# Editing an antibody Fv against a NUDIX hydrolase

The target, a NUDIX hydrolase from Actinomycetes: MDEVSAGGLVIDKSGLQGLLIGRRDQKDPTGTKILWSLPKGHIEEGETPEQAAIREVAEETGINSDITKSLGVIDFWFMAGGKRIHKTVHHFIFKETGGLLTPQESEVDEVGWFPLSEIVGLLAYPDEKKLIAKNSELLV

The starting Fv, with heavy chain (HC) and light chain (LC) each numbered sequentially: VH: EVQLLESGGGLVQPGGSLRLSCAASGFTISDYSTTWVRQAPGKGLEWVSSIDVYTGEIYYADSVKGRFTISRDNSKNTLYLQMNSLRAEDTAVYYCAKEENDGRHGAYFDLWGRGTLVTVSS VL: DIQMTQSPSSLSASVGDRVTITCRASQSVDNSLNWYQQKPGKAPKLLIYAASNLYSGVPSRFSGSGSGTDFTLTISSLQPEDFATYYCQQIDIMPLTFGQGTKLEIK

Predicted starting complex, target first:
């Protein structure tokens, strides 16, 4: 089963922070652990990957943005609902242009700005960690 | 060097419990999907349980569901299999395995431990 | 559950022979089919993933083909170190399942 999405890392106006979305870890017995990830979502009919990425950032986080760079495309495989899924994600770097942090009620538990030096350590998913670590020189 | 090392096997009576450990070295176990596979003496390979790293979903074979629990302790870089209500049919060598993926093509078990023997006998 | 059926269950062959082992899935697994080699007392080793992709370090005499329900592992020229048991594995749908194995013996 194939899924195609777009998203990436938004850098704030100061140039020092990156935008993450958080979902509560359903397996955490304390109820306090947050799985942090990059904002992203499905590309809709008639959208370019760039258009979808900007829209998904705004929908999930409340933050408006412009794309400054492409980080390329990542493919990976994972198991969900007992089925093997192939996911393709177009990744970009964005600049914050406006908006107000507002987590999308049904999809996201938290949103936040974090120092760029902390982003790789905070990301829960290995492919996002690798992508950002590989491109860390572009963020400073 | 990159390796997985199982431990905790041994002889146990039916109805007993054992906890298997799978220590990872040379890589961070929480970055990968991980799996237990078993092999009864003289028999083929049987998948037992997996954790998917992306979704956090946990899966069990029907033959062990309700009796076995897979877990990880990231501070110890170790995968576990808690086995309760053991039966003679659970007698096997237990392997842990790391899943890797070629993003274009698929997923596979690229690294296996040496195995640890569990014998359930009265 | 997806049943994986290997054929033959065992075979004997001579060094230099071309050997073919088949694996049939009870329903389509697309290309999510892996092949492993296991020698006595050892853990399995990956040979082929995603039906036809040779894993790093595996000799080029090994190859895989097929998709959907019918898959084949081929050894183009059998070597003495190739006697082992071979397993196919589907990794498309939980529960993950292996074939029953094919024991390859050298004449």
């Amino acid at each position: 089963m194939d899924e195609v999405s777009a998203g990436g890392l938004v850098i704030d106006k100061s140039g020092l922070q990156g935008l993450l979305i958080g979902r509560r870890d359903q397996k955490d017995p304390t109820g306090t652990k947050i799985l942090w990830s990059l904002p992203k979502g499905h590309i809709e009919e008639g959208e370019t990957p760039e258009q979808a990425a900007i829209r998904e950032v705004a929908e999930e986080t409340g933050i408006n943005s412009d794309i400054t760079k492409s980080l390329g495309v990542i493919d990976f495989w994972f198991m969900a609902g007992g089925k093997r899924i192939h996911k393709t994600v177009h990744h970009f770097i964005f600049k914050e242009t406006g908006g107000l942090l507002t987590p999308q009620e049904s999809e996201v538990d938290e949103v936040g700005w974090f120092p760029l030096s902390e982003i790789v350590g905070l990301l829960a998913y290995p492919d996002e960690k690798k992508l950002i670590a590989k491109n860390s020189e572009l963020l400073v | 060097e990159v390796q997985l090392l199982e431990s905790g096997g041994g002889l146990v009576q039916p109805g007993g419990s054992l906890r298997l450990s799978c220590a990872a070295s040379g890589f961070t176990i929480s970055d990968y999907s991980t799996t237990w596979v078993r092999q009864a003496p003289g028999k083929g390979l049987e998948w037992v349980s997996s954790i998917d790293v992306y979704t956090g979903e946990i899966y069990y074979a029907d033959s062990v569901k309700g009796r076995f629990t897979i877990s990880r302790d990231n501070s110890k870089n170790t995968l576990y299999l808690q086995m309760n209500s053991l039966r003679a049919e659970d007698t096997a060598v237990y392997y842990c395995a790391k899943e890797e993926n070629d993003g274009r093509h698929g997923a596979y078990f690229d690294l296996w431990g040496r195995g640890t023997l569990v014998t359930v006998s009265s | 559950d997806i049943q994986m059926t290997q054929s033959p269950s065992s075979l004997s062959a001579s060094v230099g022979d071309r050997v073919t082992i088949t694996c049939r899935a009870s329903q389509s697994v697309d290309n999510s089919l892996n092949w492993y080699q296991q020698k006595p007392g050892k853990a399995p080793k990956l040979l082929i993933y995603a039906a036809s992709n040779l894993y790093s370090g595996v000799p080029s005499r090994f190859s895989g083909s097929g998709s959907g329900t019918d898959f084949t592992l081929t050894i183009s020229s059998l070597q003495p170190e190739d006697f082992a048991t071979y397993y196919c594995q589907q990794i498309d749908i939980m529960p993950l399942t292996f074939g029953q194995g094919t024991k390859l013996e050298i004449k």

All structures, and all judgments of whether an edit helps, harms or preserves binding, are computed rather than measured.

## HC Tyr59 to Asn

According to the prediction, this variant binds no differently from the starting design, which remains the working design. In CDR-H2, Tyr59 rests against target Met79 and Gly82 and hydrogen-bonds to the backbone of Gly81 and Gly82. The shorter Asn only grazes Met79, but HC Glu57 takes over some of these contacts, perhaps cushioning the loss.

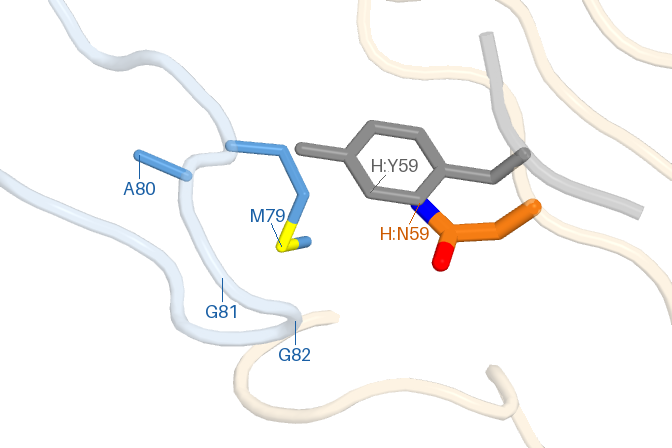
HC Tyr59 to Asn near target Met79, Gly81 and Gly82, with the old side chain gray, the new one orange and target residues blue. Here and below, any dashes link polar atoms that lie close in one sampled model; only those that persist from model to model count as bonds in the text.

## LC Asp92 to Asn

With this CDR-L3 edit, the binder is predicted to perform like the working design, so Asp stays. Asn gives up the salt bridge to target Lys83 but keeps the backbone hydrogen bond with Arg84. The charge appears dispensable here.

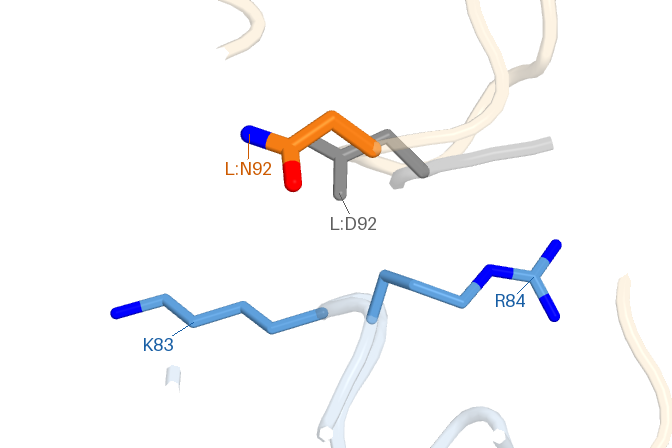
LC Asp92 to Asn beside target Lys83 and Arg84.

## HC Thr55 to Tyr

Computationally, this variant binds comparably to the working design and is set aside. Like Thr, Tyr lies against target Phe78 and Ala80, although the hydrogen bond to the Met79 backbone disappears. This CDR-H2 position seems to have room for a ring.

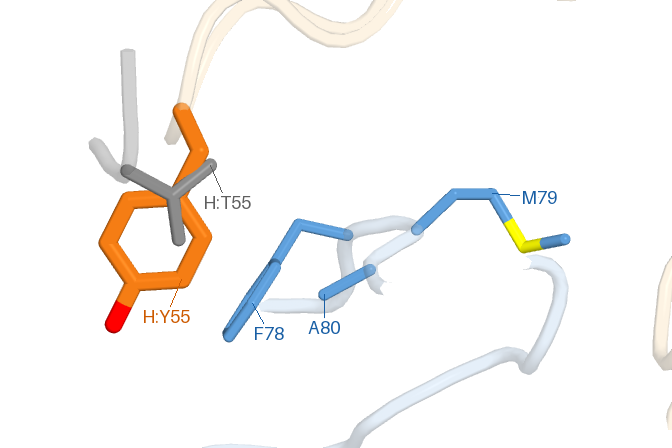
HC Thr55 to Tyr with target Phe78, Met79 and Ala80.

## HC Thr55 to Asn and HC Tyr59 to Val

One would expect this variant to bind far more weakly than the working design, and it is dropped. No reliable model of the complex emerges. Both original residues grip the target stretch from Phe78 to Gly82, so changing them together may remove too much support, though neither edit can be blamed alone.

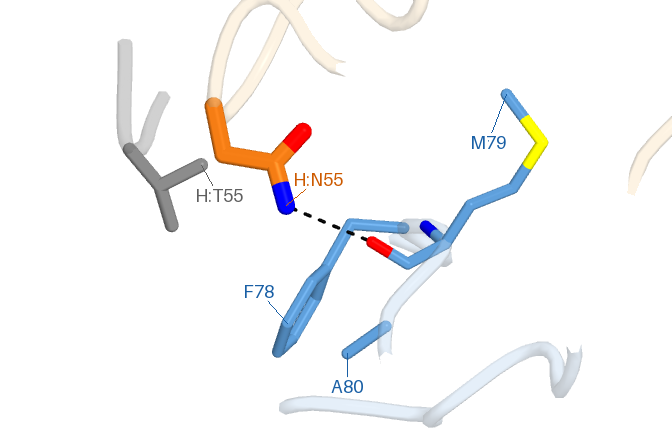
HC Thr55 to Asn with target Phe78, Met79 and Ala80.

## HC Tyr54 to Gly and HC His105 to Met

The prediction has this variant binding worse than the working design, so neither edit is kept. Tyr54 in CDR-H2 nestles against target Phe76 and Phe78, whereas Gly scarcely reaches Phe78. At CDR-H3 position 105, His and Met both merely brush Trp77. Lost aromatic packing is the likelier cause, although the edits are not separated.

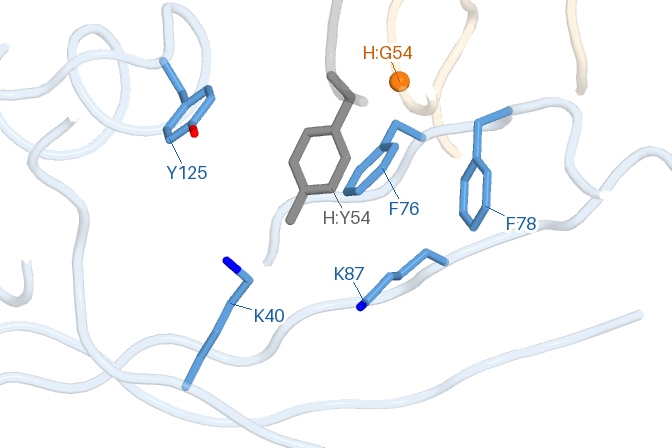
HC Tyr54 to Gly among target residues including Phe76, Phe78 and Tyr125.

## HC Asn101 to Val

In the modelled comparison, this binder matches the working design, and Asn is retained. Val preserves the CDR-H3 packing against target Trp77 but lacks a polar side chain to hydrogen-bond to its backbone. LC Ile93 gains contact with Lys83, while HC Tyr54 loses Phe76 and HC Gly103 loses its bond to His86. These changes may roughly cancel.

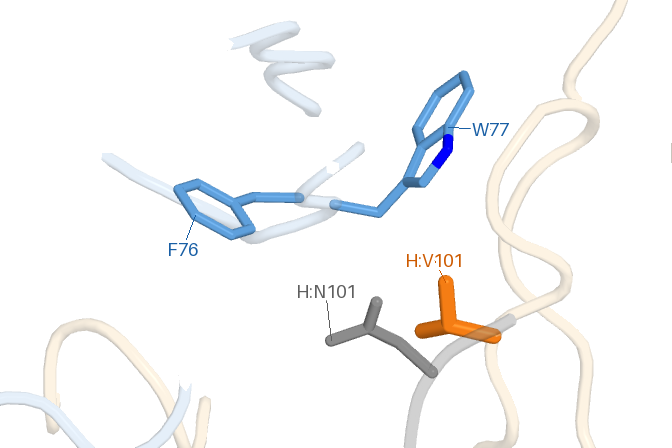
HC Asn101 to Val beside target Phe76 and Trp77.

## HC Glu57 to Val and HC Glu99 to Lys

Computationally, this variant compares very unfavorably with the working design and is discarded. Its placement on the target is uncertain. Glu57 originally touches target Ala80 and bonds to the Gly81 backbone, while Glu99 in CDR-H3 forms a salt bridge with Arg84. Val cannot make that side-chain hydrogen bond, and Lys might repel Arg84. Either could contribute.

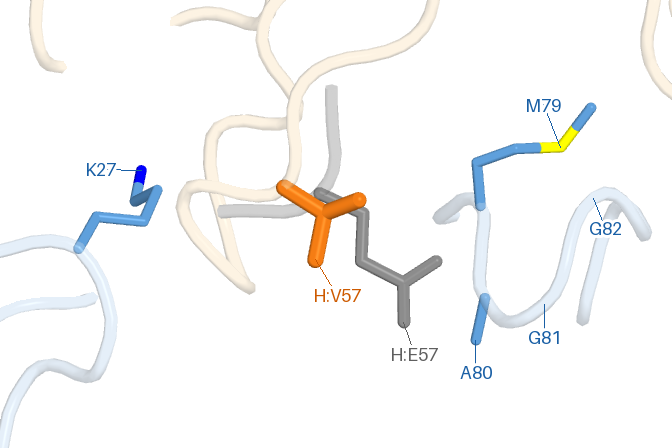
HC Glu57 to Val, laid onto the earlier design's pose, near target Ala80, Gly81 and Gly82.

## HC Asn101 to Gln and LC Ile91 to Val

One would expect this variant to bind more tightly than the working design, which it now replaces. Gln keeps Asn's contacts with target Trp77 and adds a backbone-to-backbone hydrogen bond there. In CDR-L3, the smaller Val stops pressing against Arg84 but still bonds to it through the backbone.

Elsewhere, HC Gly103 trades its bond to target His86 for backbone pairing with Asp75, HC Asp102 forms a salt bridge with Lys130, and HC Tyr54 bonds to the Asp127 backbone. CDR-H3 may sit better along the target strand, but the credit belongs to the pair.

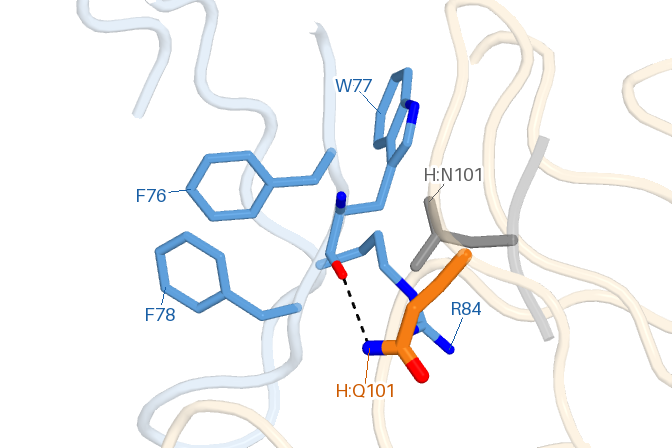
HC Asn101 to Gln with target Phe76, Trp77, Phe78 and Arg84.

## LC Asp92 to Gly

According to the prediction, this variant binds worse than the new working design and is dropped. The backbone bond with target Arg84 survives, but the Lys83 salt bridge goes, as does the bond from HC Tyr54 to Asp127. Since Asn loses the same salt bridge harmlessly in the starting design, glycine's flexibility may matter more than the missing charge.

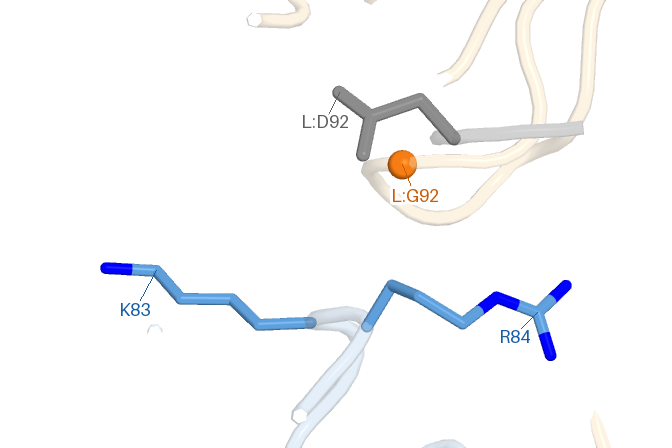
LC Asp92 to Gly beside target Lys83 and Arg84.

## HC Gly56 to Lys

This binder is predicted to perform on a par with the working design, so the edit is not adopted. Gly56 in CDR-H2 hydrogen-bonds through its backbone to target Lys27. Lys instead lies against that residue, apparently an even exchange.

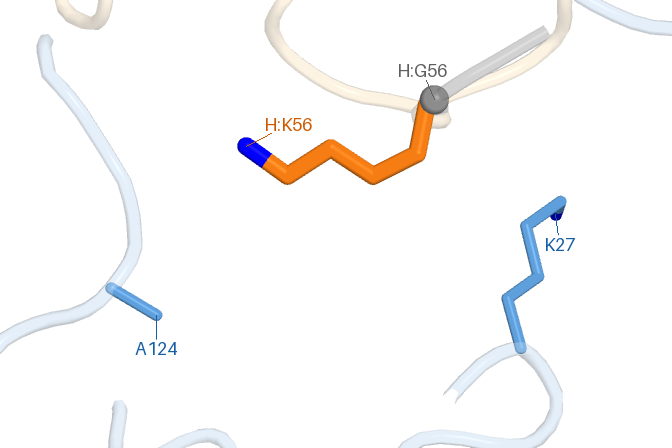
HC Gly56 to Lys near target Lys27 and Ala124.

## HC Glu99 to Leu

Computed binding is comparable to that of the working design, and Glu stays. Leu forfeits the salt bridge and hardly meets target Arg84, while HC Thr55 loses a backbone bond to Lys27. HC Ala107 now rests against Arg84, which may compensate. An acid is evidently not required at position 99.

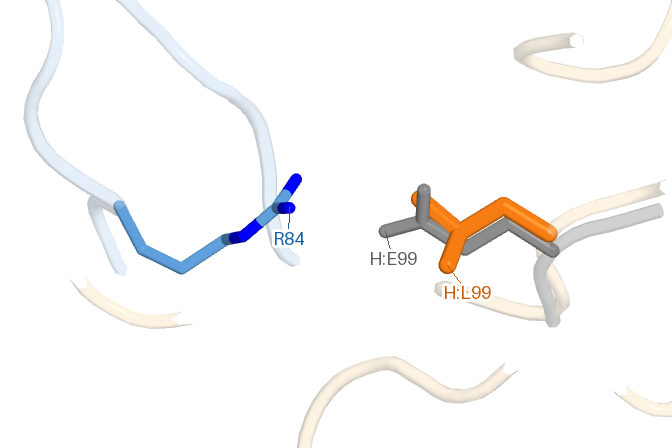
HC Glu99 to Leu beside target Arg84.

## HC Tyr59 to Gln

One would expect weaker binding from this variant than from the working design, so Tyr is kept. Gln loses the ring's packing and the bonds to the target backbone, only skimming Gly82. As with Asn, HC Glu57 fills in and HC Thr55 leaves Ala80. The contacts do not explain why Gln fares worse, though it is tested in a different background.

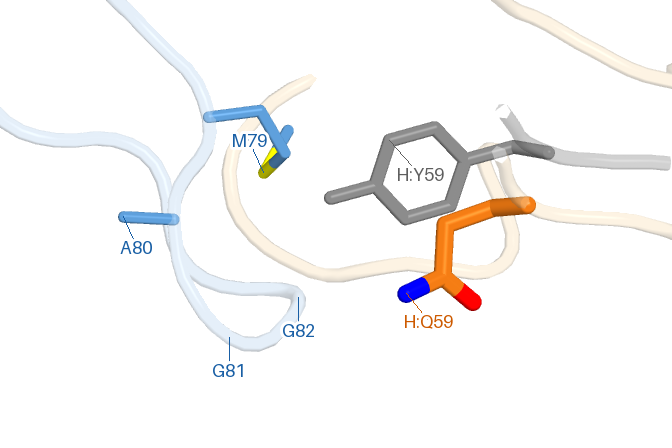
HC Tyr59 to Gln near target Met79, Gly81 and Gly82.

## HC Asp52 to Glu and HC Asp102 to His

The prediction does not distinguish this variant from the working design, which stands. In CDR-H2, Glu reproduces Asp's packing against target Phe78 and Met79 and its bond to the Met79 backbone. His swaps the Lys130 salt bridge for packing and a hydrogen bond with Asp127. That may offset the loss of packing by HC Val53 and Tyr54 around Pro126.

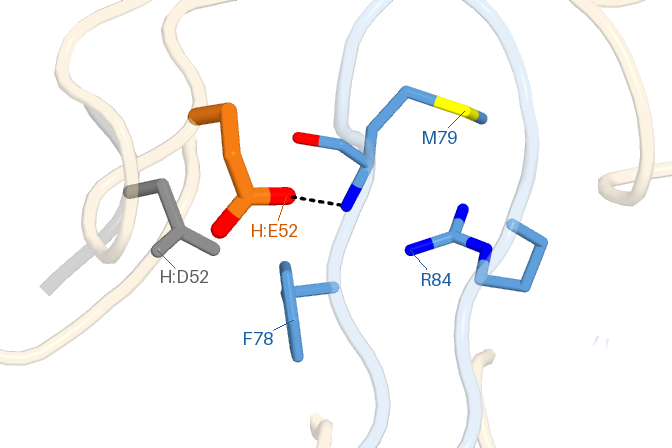
HC Asp52 to Glu with target Phe78, Met79 and Arg84.

## HC Asp31 to Asn and HC Asp52 to Asn

This binder is predicted to underperform the working design by a wide margin and is set aside. No dependable binding arrangement is found. Asp31 in CDR-H1 has only glancing contact with target Pro126 and Lys129, whereas Asp52 is closely engaged with Phe78 and Met79. Given that Glu is tolerated, position 52 may need a carboxylate, but both charges are removed together.

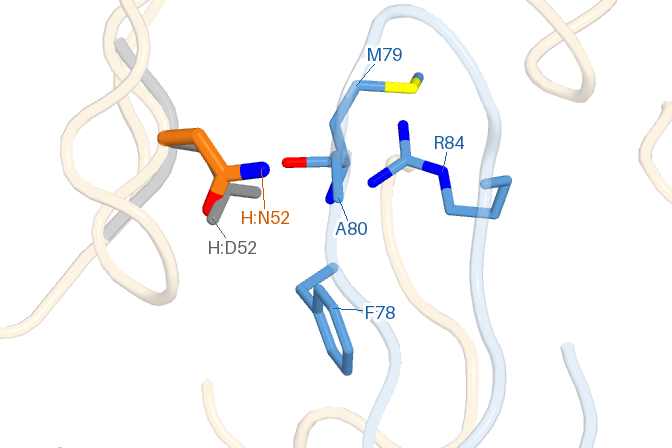
HC Asp52 to Asn, laid onto the earlier design's pose, near target Phe78, Met79 and Arg84.

## HC Thr55 to Gly and HC Glu100 to Gln

Computationally, this variant binds less well than the working design, and both edits are dropped. Gly surrenders Thr's hold on target Phe78, Met79 and Ala80, retaining only slight contact with Lys27. In CDR-H3, Gln loses Glu's marginal contact with Lys130. Bonds from HC Tyr54 and Tyr59 to the target backbone also lapse. Lost packing at position 55 is a plausible cause, since Tyr preserves it and is tolerated, but the edit is not isolated.

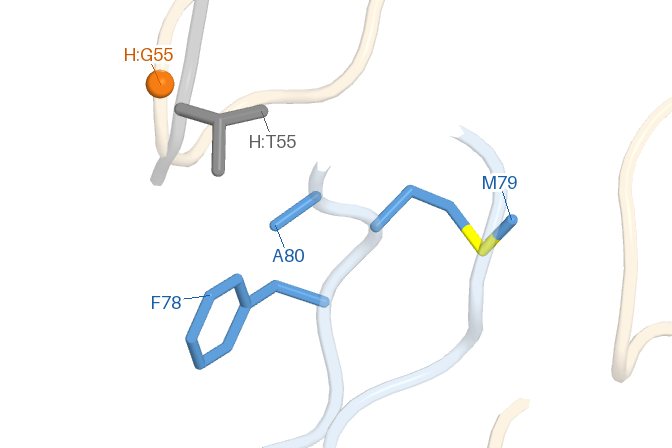
HC Thr55 to Gly with target Phe78, Met79 and Ala80.

## HC Gly56 to Arg

One would expect this variant to bind more tightly than the working design, and the edit is adopted. Arg lies against target Lys27, as Lys does, but also forms a salt bridge with Asp25. Its longer reach and broad guanidinium group may make the difference, despite the like charge of nearby Lys33. HC Asp31 gains a salt bridge with Lys129, while the backbone bonds from HC positions 55 and 56 to Lys27 are lost.

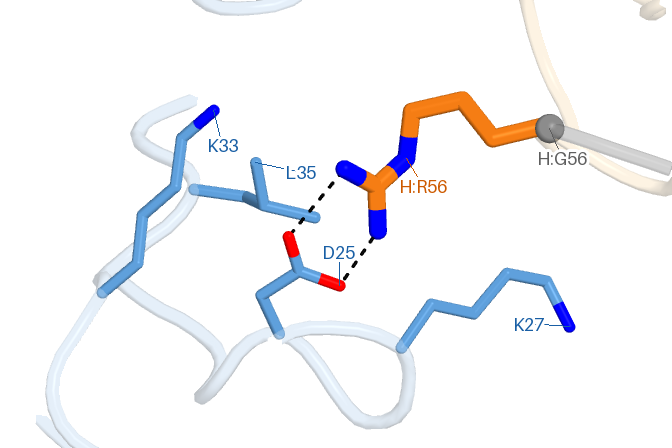
HC Gly56 to Arg among target Asp25, Lys27, Lys33 and Leu35.

## The resulting design

The best design carries HC Gly56 to Arg, HC Asn101 to Gln and LC Ile91 to Val. Its interface is confidently modelled, and it is predicted to bind far better than the starting Fv.

Its sequence: VH: EVQLLESGGGLVQPGGSLRLSCAASGFTISDYSTTWVRQAPGKGLEWVSSIDVYTREIYYADSVKGRFTISRDNSKNTLYLQMNSLRAEDTAVYYCAKEEQDGRHGAYFDLWGRGTLVTVSS VL: DIQMTQSPSSLSASVGDRVTITCRASQSVDNSLNWYQQKPGKAPKLLIYAASNLYSGVPSRFSGSGSGTDFTLTISSLQPEDFATYYCQQVDIMPLTFGQGTKLEIK

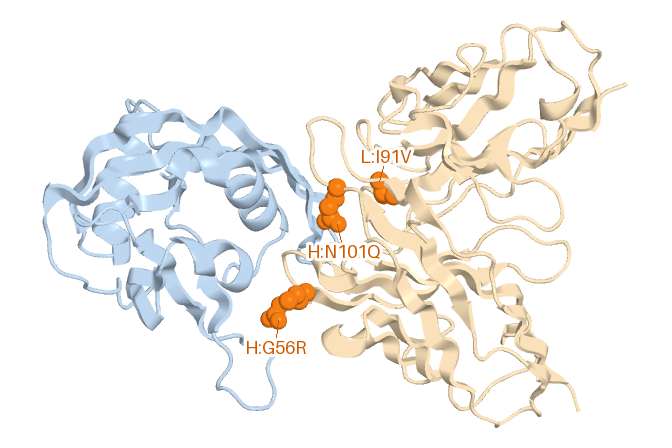
The whole final complex, with the target pale blue, the binder pale orange and side chains that differ from the start as orange spheres.

## What this target asks of a binder

The predictions favor a binder that follows the target from Asp75 to Arg84, covering nonpolar side chains and hydrogen-bonding to exposed backbone. CDR-H2 carries much of this interface, with an acid at HC 52, an aromatic ring at 54, a side chain able to pack at 55, Glu at 57 and preferably Tyr at 59. CDR-H3 engages Asp75 and Trp77, with Gln at HC 101 favored alongside Val at LC 91. LC Asp92 and Met94 pair with the backbone of Arg84 and Gly82.

Salt bridges differ in predicted value. Arg at HC 56 reaches Asp25 and helps where Lys does not, while those from HC 99 and LC 92 can each be spared. The predictions argue against Gly at LC 92 and Gln at HC 59. On the evidence of paired edits only, they also discourage Gly at HC 54 or 55, neutralizing HC Asp31 and Asp52 together, combining Asn55 with Val59 in the HC, and combining HC Val57 with a Lys99 facing target Arg84.